The surface this antibody Fv covers is made of a helix, a loop and adjoining strands, where charged side chains mix with hydrophobic ones. It belongs to a TY-Chap central domain-containing protein from Fimbriimonas ginsengisoli. Every structure and binding effect here is a computer prediction, presumably a reasonable guess, but not a measurement.

Target: MMTKGEIYTTYLLDEGYRPKTDEDGDIVFKYEGMTYILFVAEKDPEYFRLAKFLDAEGCDQTAAMVTCNDVNRQYKAAKATWKNDTIVVSVELFFGEISQFIPVFPRLLDIVDQVSREISDKLGN

Starting antibody: VH: QVQLVQSGAEVRKPGASVKVSCKASGDDFSKSYISWVRQAPGQGLEWMGSIFQGRRDLAYAQKFQGRVTITADESTSTAYMELSSLRSEDTAIYYCARSEYKKFGYDSWGKGTLVTVSS VL: DIQMTQSPSTLSASIGDRVTITCRASEGIFIILAWYQQKPGKAPKLLIYKASTLQSGAPSRFSGSGSGTDFTLTISSLQPDDFATYYCQQDTPWSVTFGGGTKLEIK

Backbone model:
């Protein structure tokens, strides 16, 4: 029986990503030169979370929160939140069986990438 | 099947730089990781870095960070590795190696480029 | 960086022997491991990838096993052409590490 982390790692490897499990048991990989985290959460078998962390140091808090709200209104499945000079862009979904992420993963990754780029453009970096 | 043709042997003095080329033929360069692996006389294999332009992936071994530059020219299907601030310890055979991006193993290797660093 | 510890460093064996070479990763790498053969004066040659998948053109007497941290390369019946140095390799988005090598010599 494959664990949730093994399912993710096998998929990413088969699709030509170079995944690595970090010290927390989550999976990191690169896409378009940027680092993404696929959170494993083995004890929550239906939960899927893919995220990218943006450095917002030096950004005005009000501007960052407004920008996050704007993208949250515009994109399906995406969530952008500001915390402690960091903006986290994620897609967070539940699947009846975790392997059901596979047919939609390219779209989810593209959504995180697009939202991240829009936030960076709006905040000047 | 990919064939990798490397540039010829180089002799350099300490402090200089060297640039080695690796031309891929017979395959889709845009679907390949091109990696640089060196081997000093009597020693094992040491990865230096990899490039895959199809996904804008570039990585360098920490030991060589700041001294190595890896680039690629897709129009000529050629990857380059430049090593600066050369030392005698950099005397080695420098291989380029290819992995199809969904496979990760290096299934094609160049014949190697001997770089000799001596005073 | 993930350290790859290969053992033994040198192995003497006779033609026909079953040979086992091991590789241990300092942290879990799932099945993201390859094995290479290298003869003097030549580039390495891929034998096994994804821990157990035989590369096209590699002799069927070579097999790989393992997952996580402990991996094994086995030669079921040693042939004269198998006297060489063998390397294991792991791959991550940030670094690639080879084992120190196992030199397989004729007894």

Heavy and light chain residues carry the prefixes H: and L:, target residues carry none, and numbering is sequential along each chain. Each design is made from and compared with the template, the best design so far.

## Design 1: Two hydroxyls

Problem: H:Y33 in CDR-H1 lies against the target's R18, and H:S99 in CDR-H3 hydrogen-bonds to it. What does H:Y33->F + H:S99->A do?

Solution: Predicted binding is reduced, and the antibody cannot be placed reliably. Both changes remove a hydroxyl, so R18 may need polar partners, though neither change is tested alone.

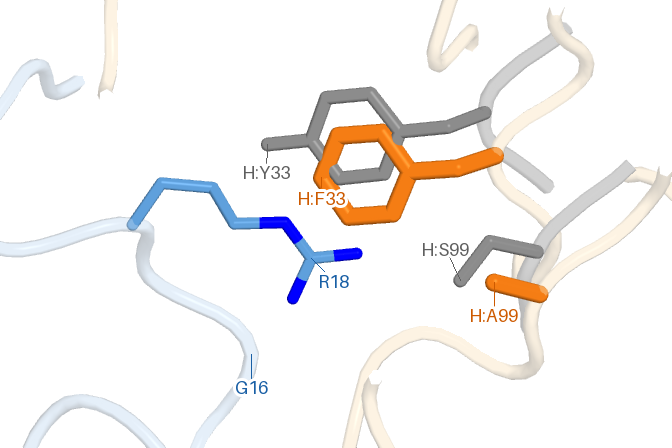
H:Y33->F + H:S99->A near G16 and R18, with old side chains gray, new ones orange and target residues blue. The close-ups each come from a single predicted structure, whose polar contacts are dashed; a bond that most other predictions lack is treated as absent in the text.

## Design 2: CDR-H3 and CDR-L1

Problem: H:S99 bonds to R18, H:Y101 rests on G16, and L:F30 covers E6 and T9. How does H:S99->D + H:Y101->L + L:F30->S fare?

Solution: Computed binding goes down sharply, leaving no dependable pose. Aspartate could pair with R18, but losing two aromatic rings may outweigh that.

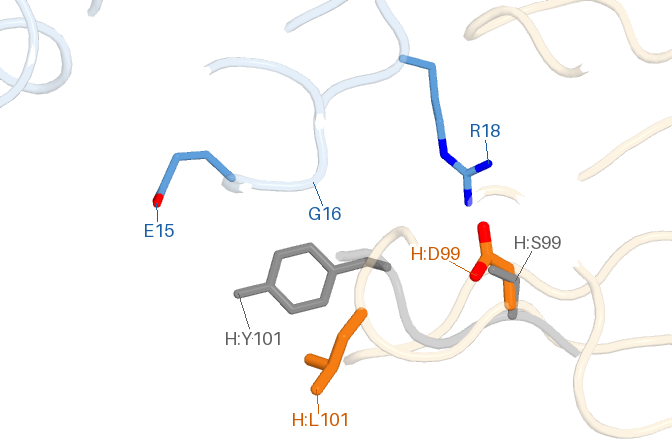
H:S99->D + H:Y101->L on the template's pose, with E15, G16 and R18.

## Design 3: An arginine and an aspartate

Problem: H:R56 in CDR-H2 touches E32, and L:D91 in CDR-L3 forms a salt bridge with R18. What follows from H:R56->Y + L:D91->Q?

Solution: This is expected to be a much weaker binder, of uncertain placement. Each change removes a charge that complements its target neighbor, a plausible cause.

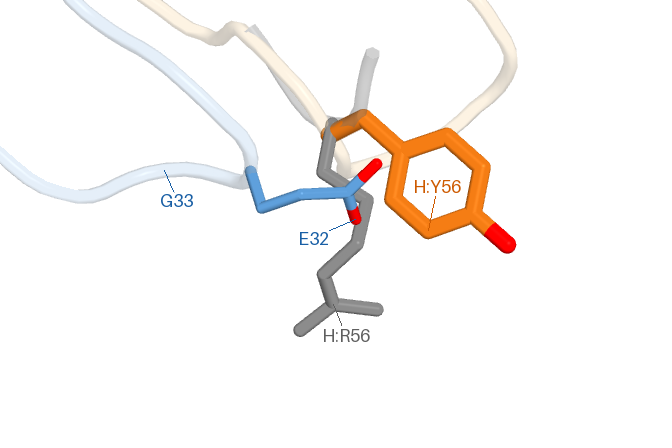
H:R56->Y on the template's pose, with E32 and G33.

## Design 4: Three loops

Problem: H:Q53 has no steady target contact, H:Y101 touches G16, and L:T92 touches K20. What about H:Q53->E + H:Y101->P + L:T92->V?

Solution: Predicted binding is greatly reduced, and no trustworthy pose emerges. Proline might distort CDR-H3, but the three effects cannot be separated.

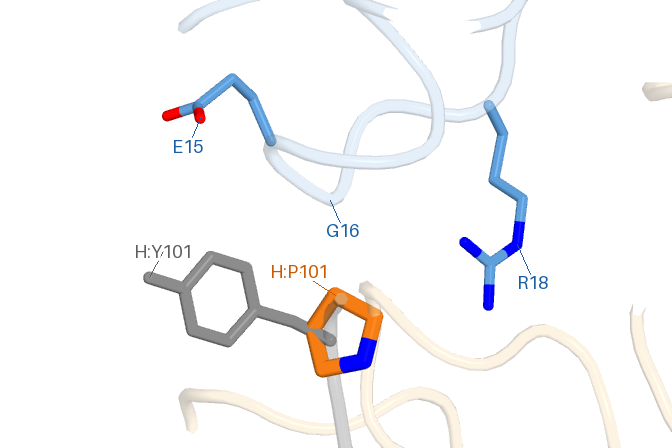
H:Y101->P near E15, G16 and R18.

## Design 5: Position H:101

Problem: H:Y101 lays its ring against G16 in the target's loop. What happens with H:Y101->D alone?

Solution: Computed binding goes up greatly, and this becomes the template. The pose shifts: H:D101 touches Y31 and E32 and hydrogen-bonds to the E32 backbone. H:K31 gains a salt bridge with E32, and H:F52 settles on E32 and G33. Meanwhile H:Y33 leaves R18, and H:R55 loses its bonds to the E15 and G16 backbone. A short hydrogen-bond acceptor probably suits this turn, allowing a better overall seating despite the nearby acid.

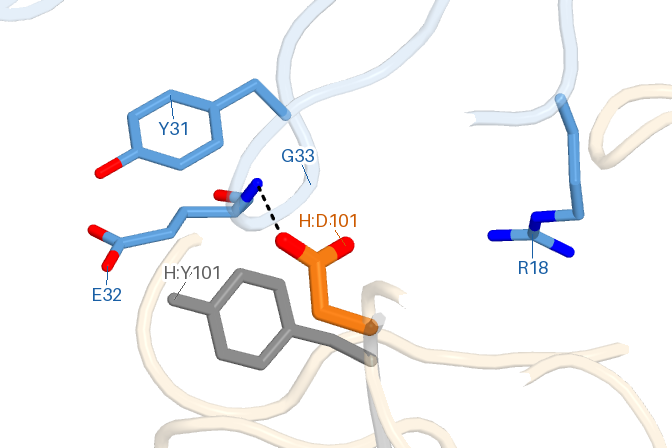
H:Y101->D with R18, Y31, E32 and G33, the old binder laid onto the new pose.

## Design 6: A longer acid

Problem: L:D91 lies against R18 and forms a salt bridge with it. Does the extra methylene of L:D91->E matter?

Solution: The design is predicted to bind worse. The salt bridge survives, but farther away H:R55 loses M34 and its salt bridge with D113, while H:R56 reaches M34. The local contacts do not explain the decline.

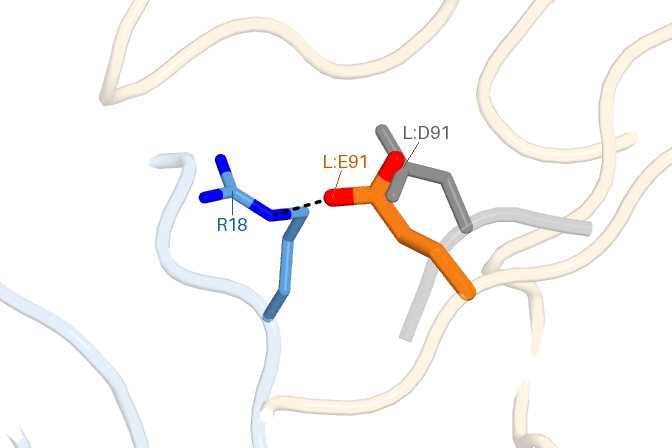
L:D91->E beside R18.

## Design 7: CDR-H1 and CDR-H2

Problem: H:K31 pairs with E32, H:F52 covers E32 and G33, and H:D57 pairs with K30 and touches G33. What does H:K31->L + H:F52->P + H:D57->H bring?

Solution: Predicted binding is severely reduced, with no reliable placement. Removing charge partners and a ring together probably strips away the hold on this turn.

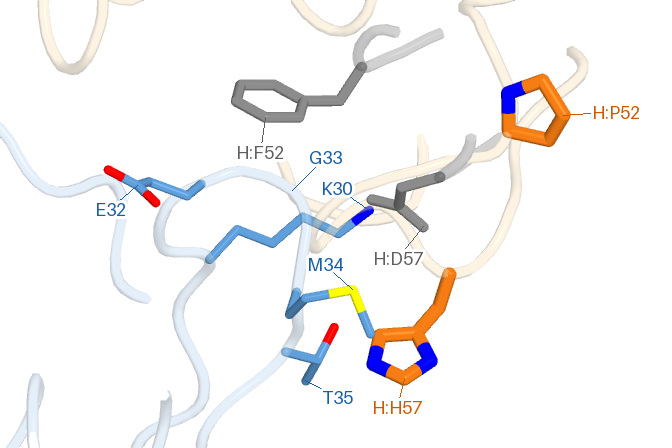
H:F52->P + H:D57->H on the template's pose, with K30, E32, G33, M34 and T35.

## Design 8: Further along CDR-H3

Problem: H:K102 touches G16 and Y17, and H:F104 touches R18. How does H:K102->R + H:F104->P compare?

Solution: Predicted binding is improved, and both changes enter the template. H:R102 keeps the lysine's contacts and adds a salt bridge and a backbone hydrogen bond with E15. H:P104 touches G16 as well as R18, while L:W94 loses a hydrogen bond to T35. Arginine's extra donors and proline's stiffness may each help.

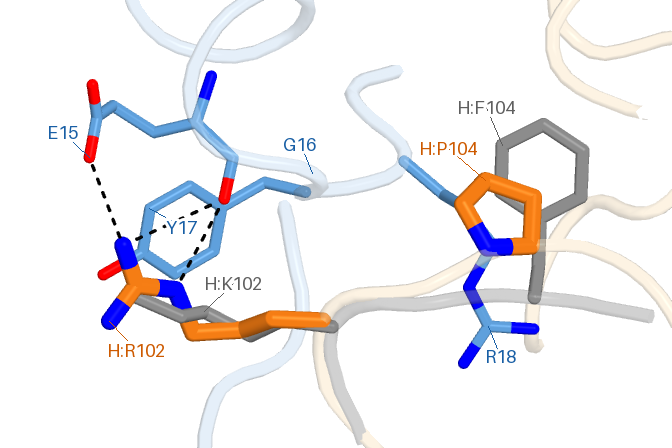
H:K102->R + H:F104->P with E15, G16, Y17 and R18.

## Design 9: CDR-L3

Problem: L:D91 pairs with R18, L:P93 touches R18 and K30, and L:W94 spans K20, V28, F29 and K30. What comes of L:D91->E + L:P93->L + L:W94->F?

Solution: This is expected to be a stronger binder, and it becomes the template. L:E91 keeps the salt bridge. L:L93 covers K20, V28 and F29 and makes a backbone-to-backbone hydrogen bond with R18, while L:F94 touches R18 and K30. Elsewhere, H:R56 engages E32 and H:R55 leaves D113.

Leucine supplies the backbone NH that proline lacks, and the smaller phenylalanine may make room for it. Since L:D91->E alone lowered predicted binding earlier, the gain probably comes from its companions or the combination.

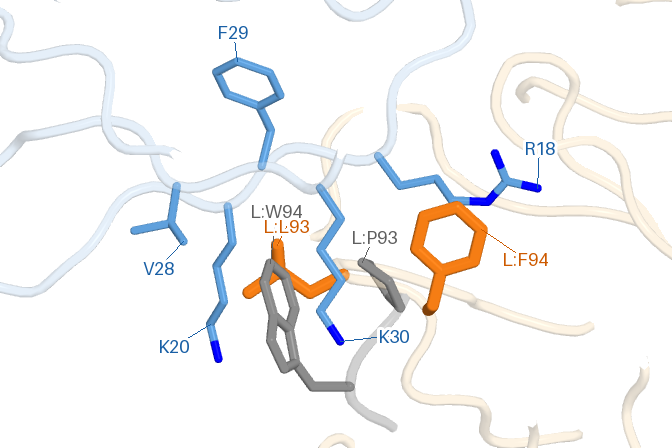
L:P93->L + L:W94->F with R18, K20, V28, F29 and K30, the old binder laid onto the new pose.

## Design 10: Methionine and lysine

Problem: H:F52 covers E32 and G33. H:D101 touches Y31, bonds to the E32 backbone, and uses its own backbone to bond to R18. What does H:F52->M + H:D101->K do?

Solution: Computed binding goes far down, and the pose shifts. H:M52 finds no steady contact, H:K101 moves to G16 while keeping the R18 bond, and H:K31 loses E32. With H:Y33 back on R18, the seating resembles the starting one, suggesting that the ring, the aspartate or both hold the newer pose.

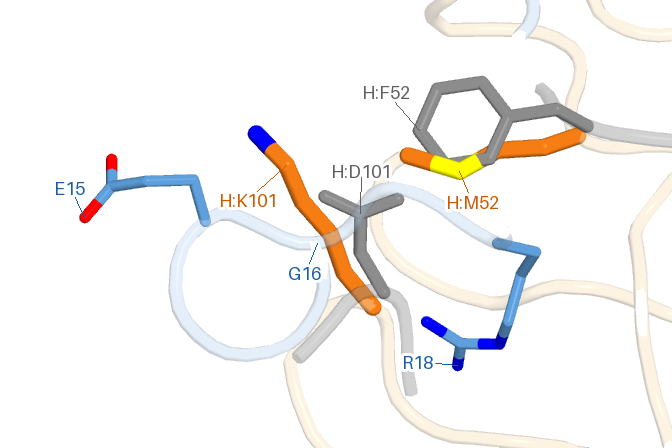
H:F52->M + H:D101->K with E15, G16 and R18, the old binder laid onto the new pose.

## Design 11: Position H:33

Problem: H:Y33 now only grazes K30 and G33. What is the effect of H:Y33->N?

Solution: The design is predicted to bind much worse, and its pose is uncertain. Such faint contacts do not explain this. The tyrosine may support the neighboring antibody loops.

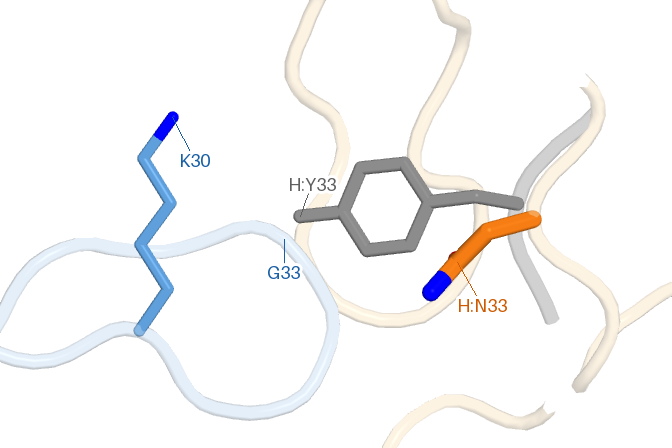
H:Y33->N on the template's pose, with K30 and G33.

## Design 12: An isomer

Problem: L:L93 covers K20, V28 and F29 and bonds to the R18 backbone. Does L:L93->I behave any differently?

Solution: Predicted binding is reduced. L:I93 touches V28, F29 and K30, and its backbone bonds to K30 instead of R18. L:F94 also leaves R18, and L:I32 leaves P19. Branching nearer the backbone probably shifts the loop.

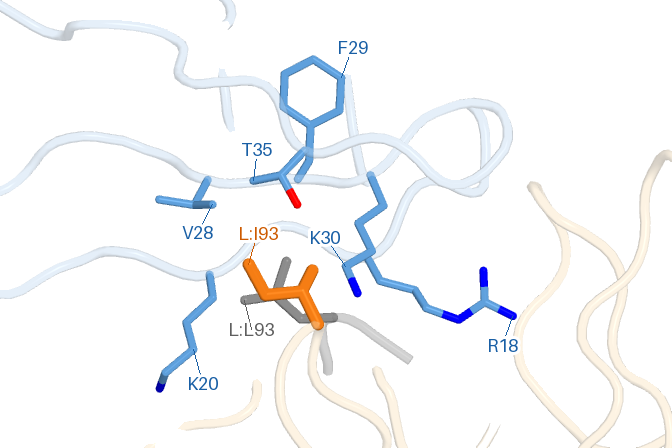
L:L93->I with R18, K20, V28, F29, K30 and T35.

## Design 13: Position H:52

Problem: H:F52 rests on E32 and G33. What does the added hydroxyl of H:F52->Y do?

Solution: Predicted binding is essentially unchanged, so the template stays. Tyrosine makes the same contacts, suggesting that the ring does the work against the flat glycine surface.

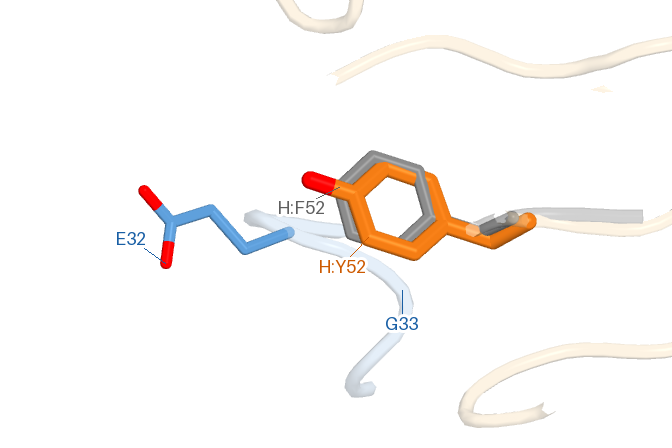
H:F52->Y with E32 and G33.

## Design 14: Valine and aspartate

Problem: H:R56 forms salt bridges with E32 and D113, bonds to the E32 backbone, touches G33 and M34, and sits near the like-charged R117. L:F94 lies against R18 and K30. How does H:R56->V + L:F94->D fare?

Solution: This is expected to be a far weaker binder. H:V56 keeps only G33, L:D94 has no steady contact, and the H:K31–E32 and L:E27–K20 salt bridges disappear. The aliphatic stems of R18 and K30 may favor a ring over an opposite charge, though the valine could also be responsible.

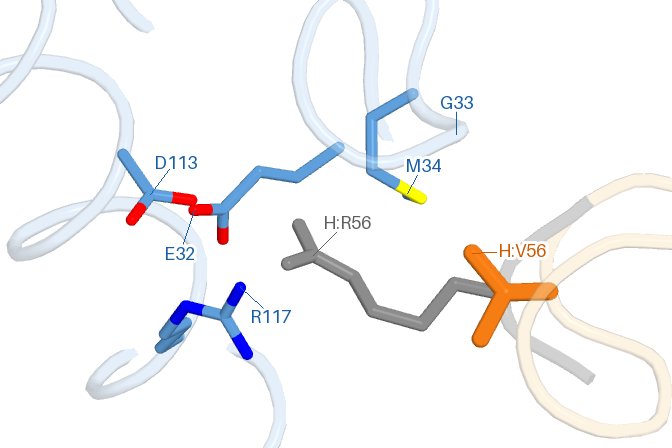
H:R56->V with E32, G33, M34, D113 and R117.

## Design 15: Glycine and glutamine

Problem: H:R56 has those same contacts around E32 and D113, and L:T92 touches K20. What about H:R56->G + L:T92->Q?

Solution: Computed binding stays about level, and the template is kept. H:G56 has no steady contact, but H:R55 takes over M34 and D113. L:Q92 adds a hydrogen bond to the P19 backbone. These gains may offset the loss, so H:R56 seems replaceable in some settings.

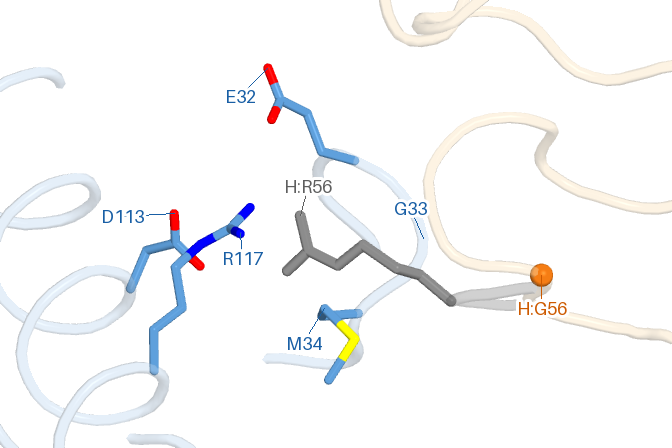
H:R56->G with E32, G33, M34, D113 and R117.

## Design 16: CDR-L1 with H:101

Problem: H:D101 contacts R18, Y31 and E32, L:F30 covers T9 and L13, and L:I32 touches L13, R18 and P19. What results from H:D101->W + L:F30->N + L:I32->M?

Solution: Predicted binding is greatly reduced, and no pose can be trusted. Tryptophan may crowd the turn, and asparagine would cover L13 poorly, but neither is isolated.

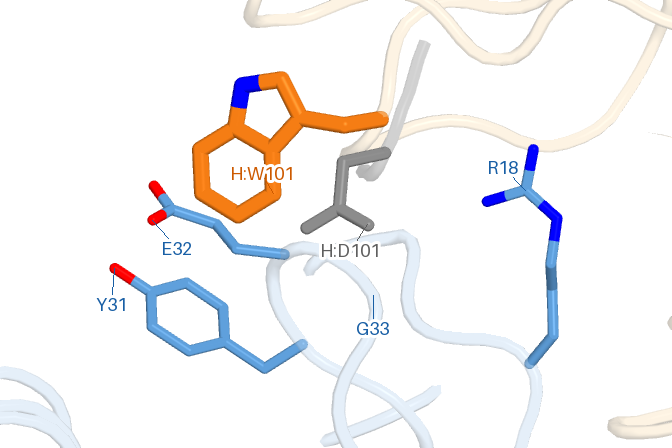
H:D101->W on the template's pose, with R18, Y31, E32 and G33.

## What the target wants

The best design overall is design 9, carrying H:Y101->D + H:K102->R + H:F104->P + L:D91->E + L:P93->L + L:W94->F. It is predicted to bind far better than the start, with a confidently modelled interface.

Final antibody: VH: QVQLVQSGAEVRKPGASVKVSCKASGDDFSKSYISWVRQAPGQGLEWMGSIFQGRRDLAYAQKFQGRVTITADESTSTAYMELSSLRSEDTAIYYCARSEDRKPGYDSWGKGTLVTVSS VL: DIQMTQSPSTLSASIGDRVTITCRASEGIFIILAWYQQKPGKAPKLLIYKASTLQSGAPSRFSGSGSGTDFTLTISSLQPDDFATYYCQQETLFSVTFGGGTKLEIK

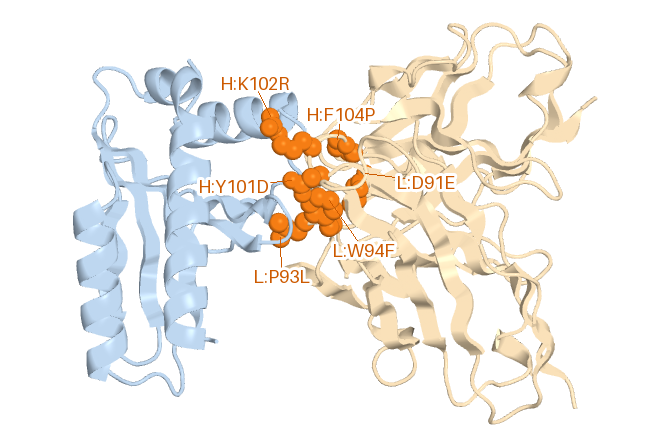
The whole final complex, with the target pale blue, the binder pale orange and the changed side chains as orange spheres.

The predictions favor surrounding R18 with an acid at L:91 and backbone hydrogen bonds from CDR-H3 and L:L93. At the Y31–G33 turn, they favor aspartate at H:101, the clearest single gain, together with an aromatic ring at H:52. Complementary charges border these sites: H:K31 for E32, H:D57 for K30, H:R102 for E15, and an arginine at H:55 or H:56 for D113.

On the light chain, the favored designs keep hydrophobic CDR-L1 residues over L13, leucine rather than isoleucine at L:93, and a ring at L:94. The predictions argue against shrinking H:Y33 to asparagine, however slight its contacts look. They also discourage giving up H:D101 or several charge partners at once, although that evidence comes from combined changes.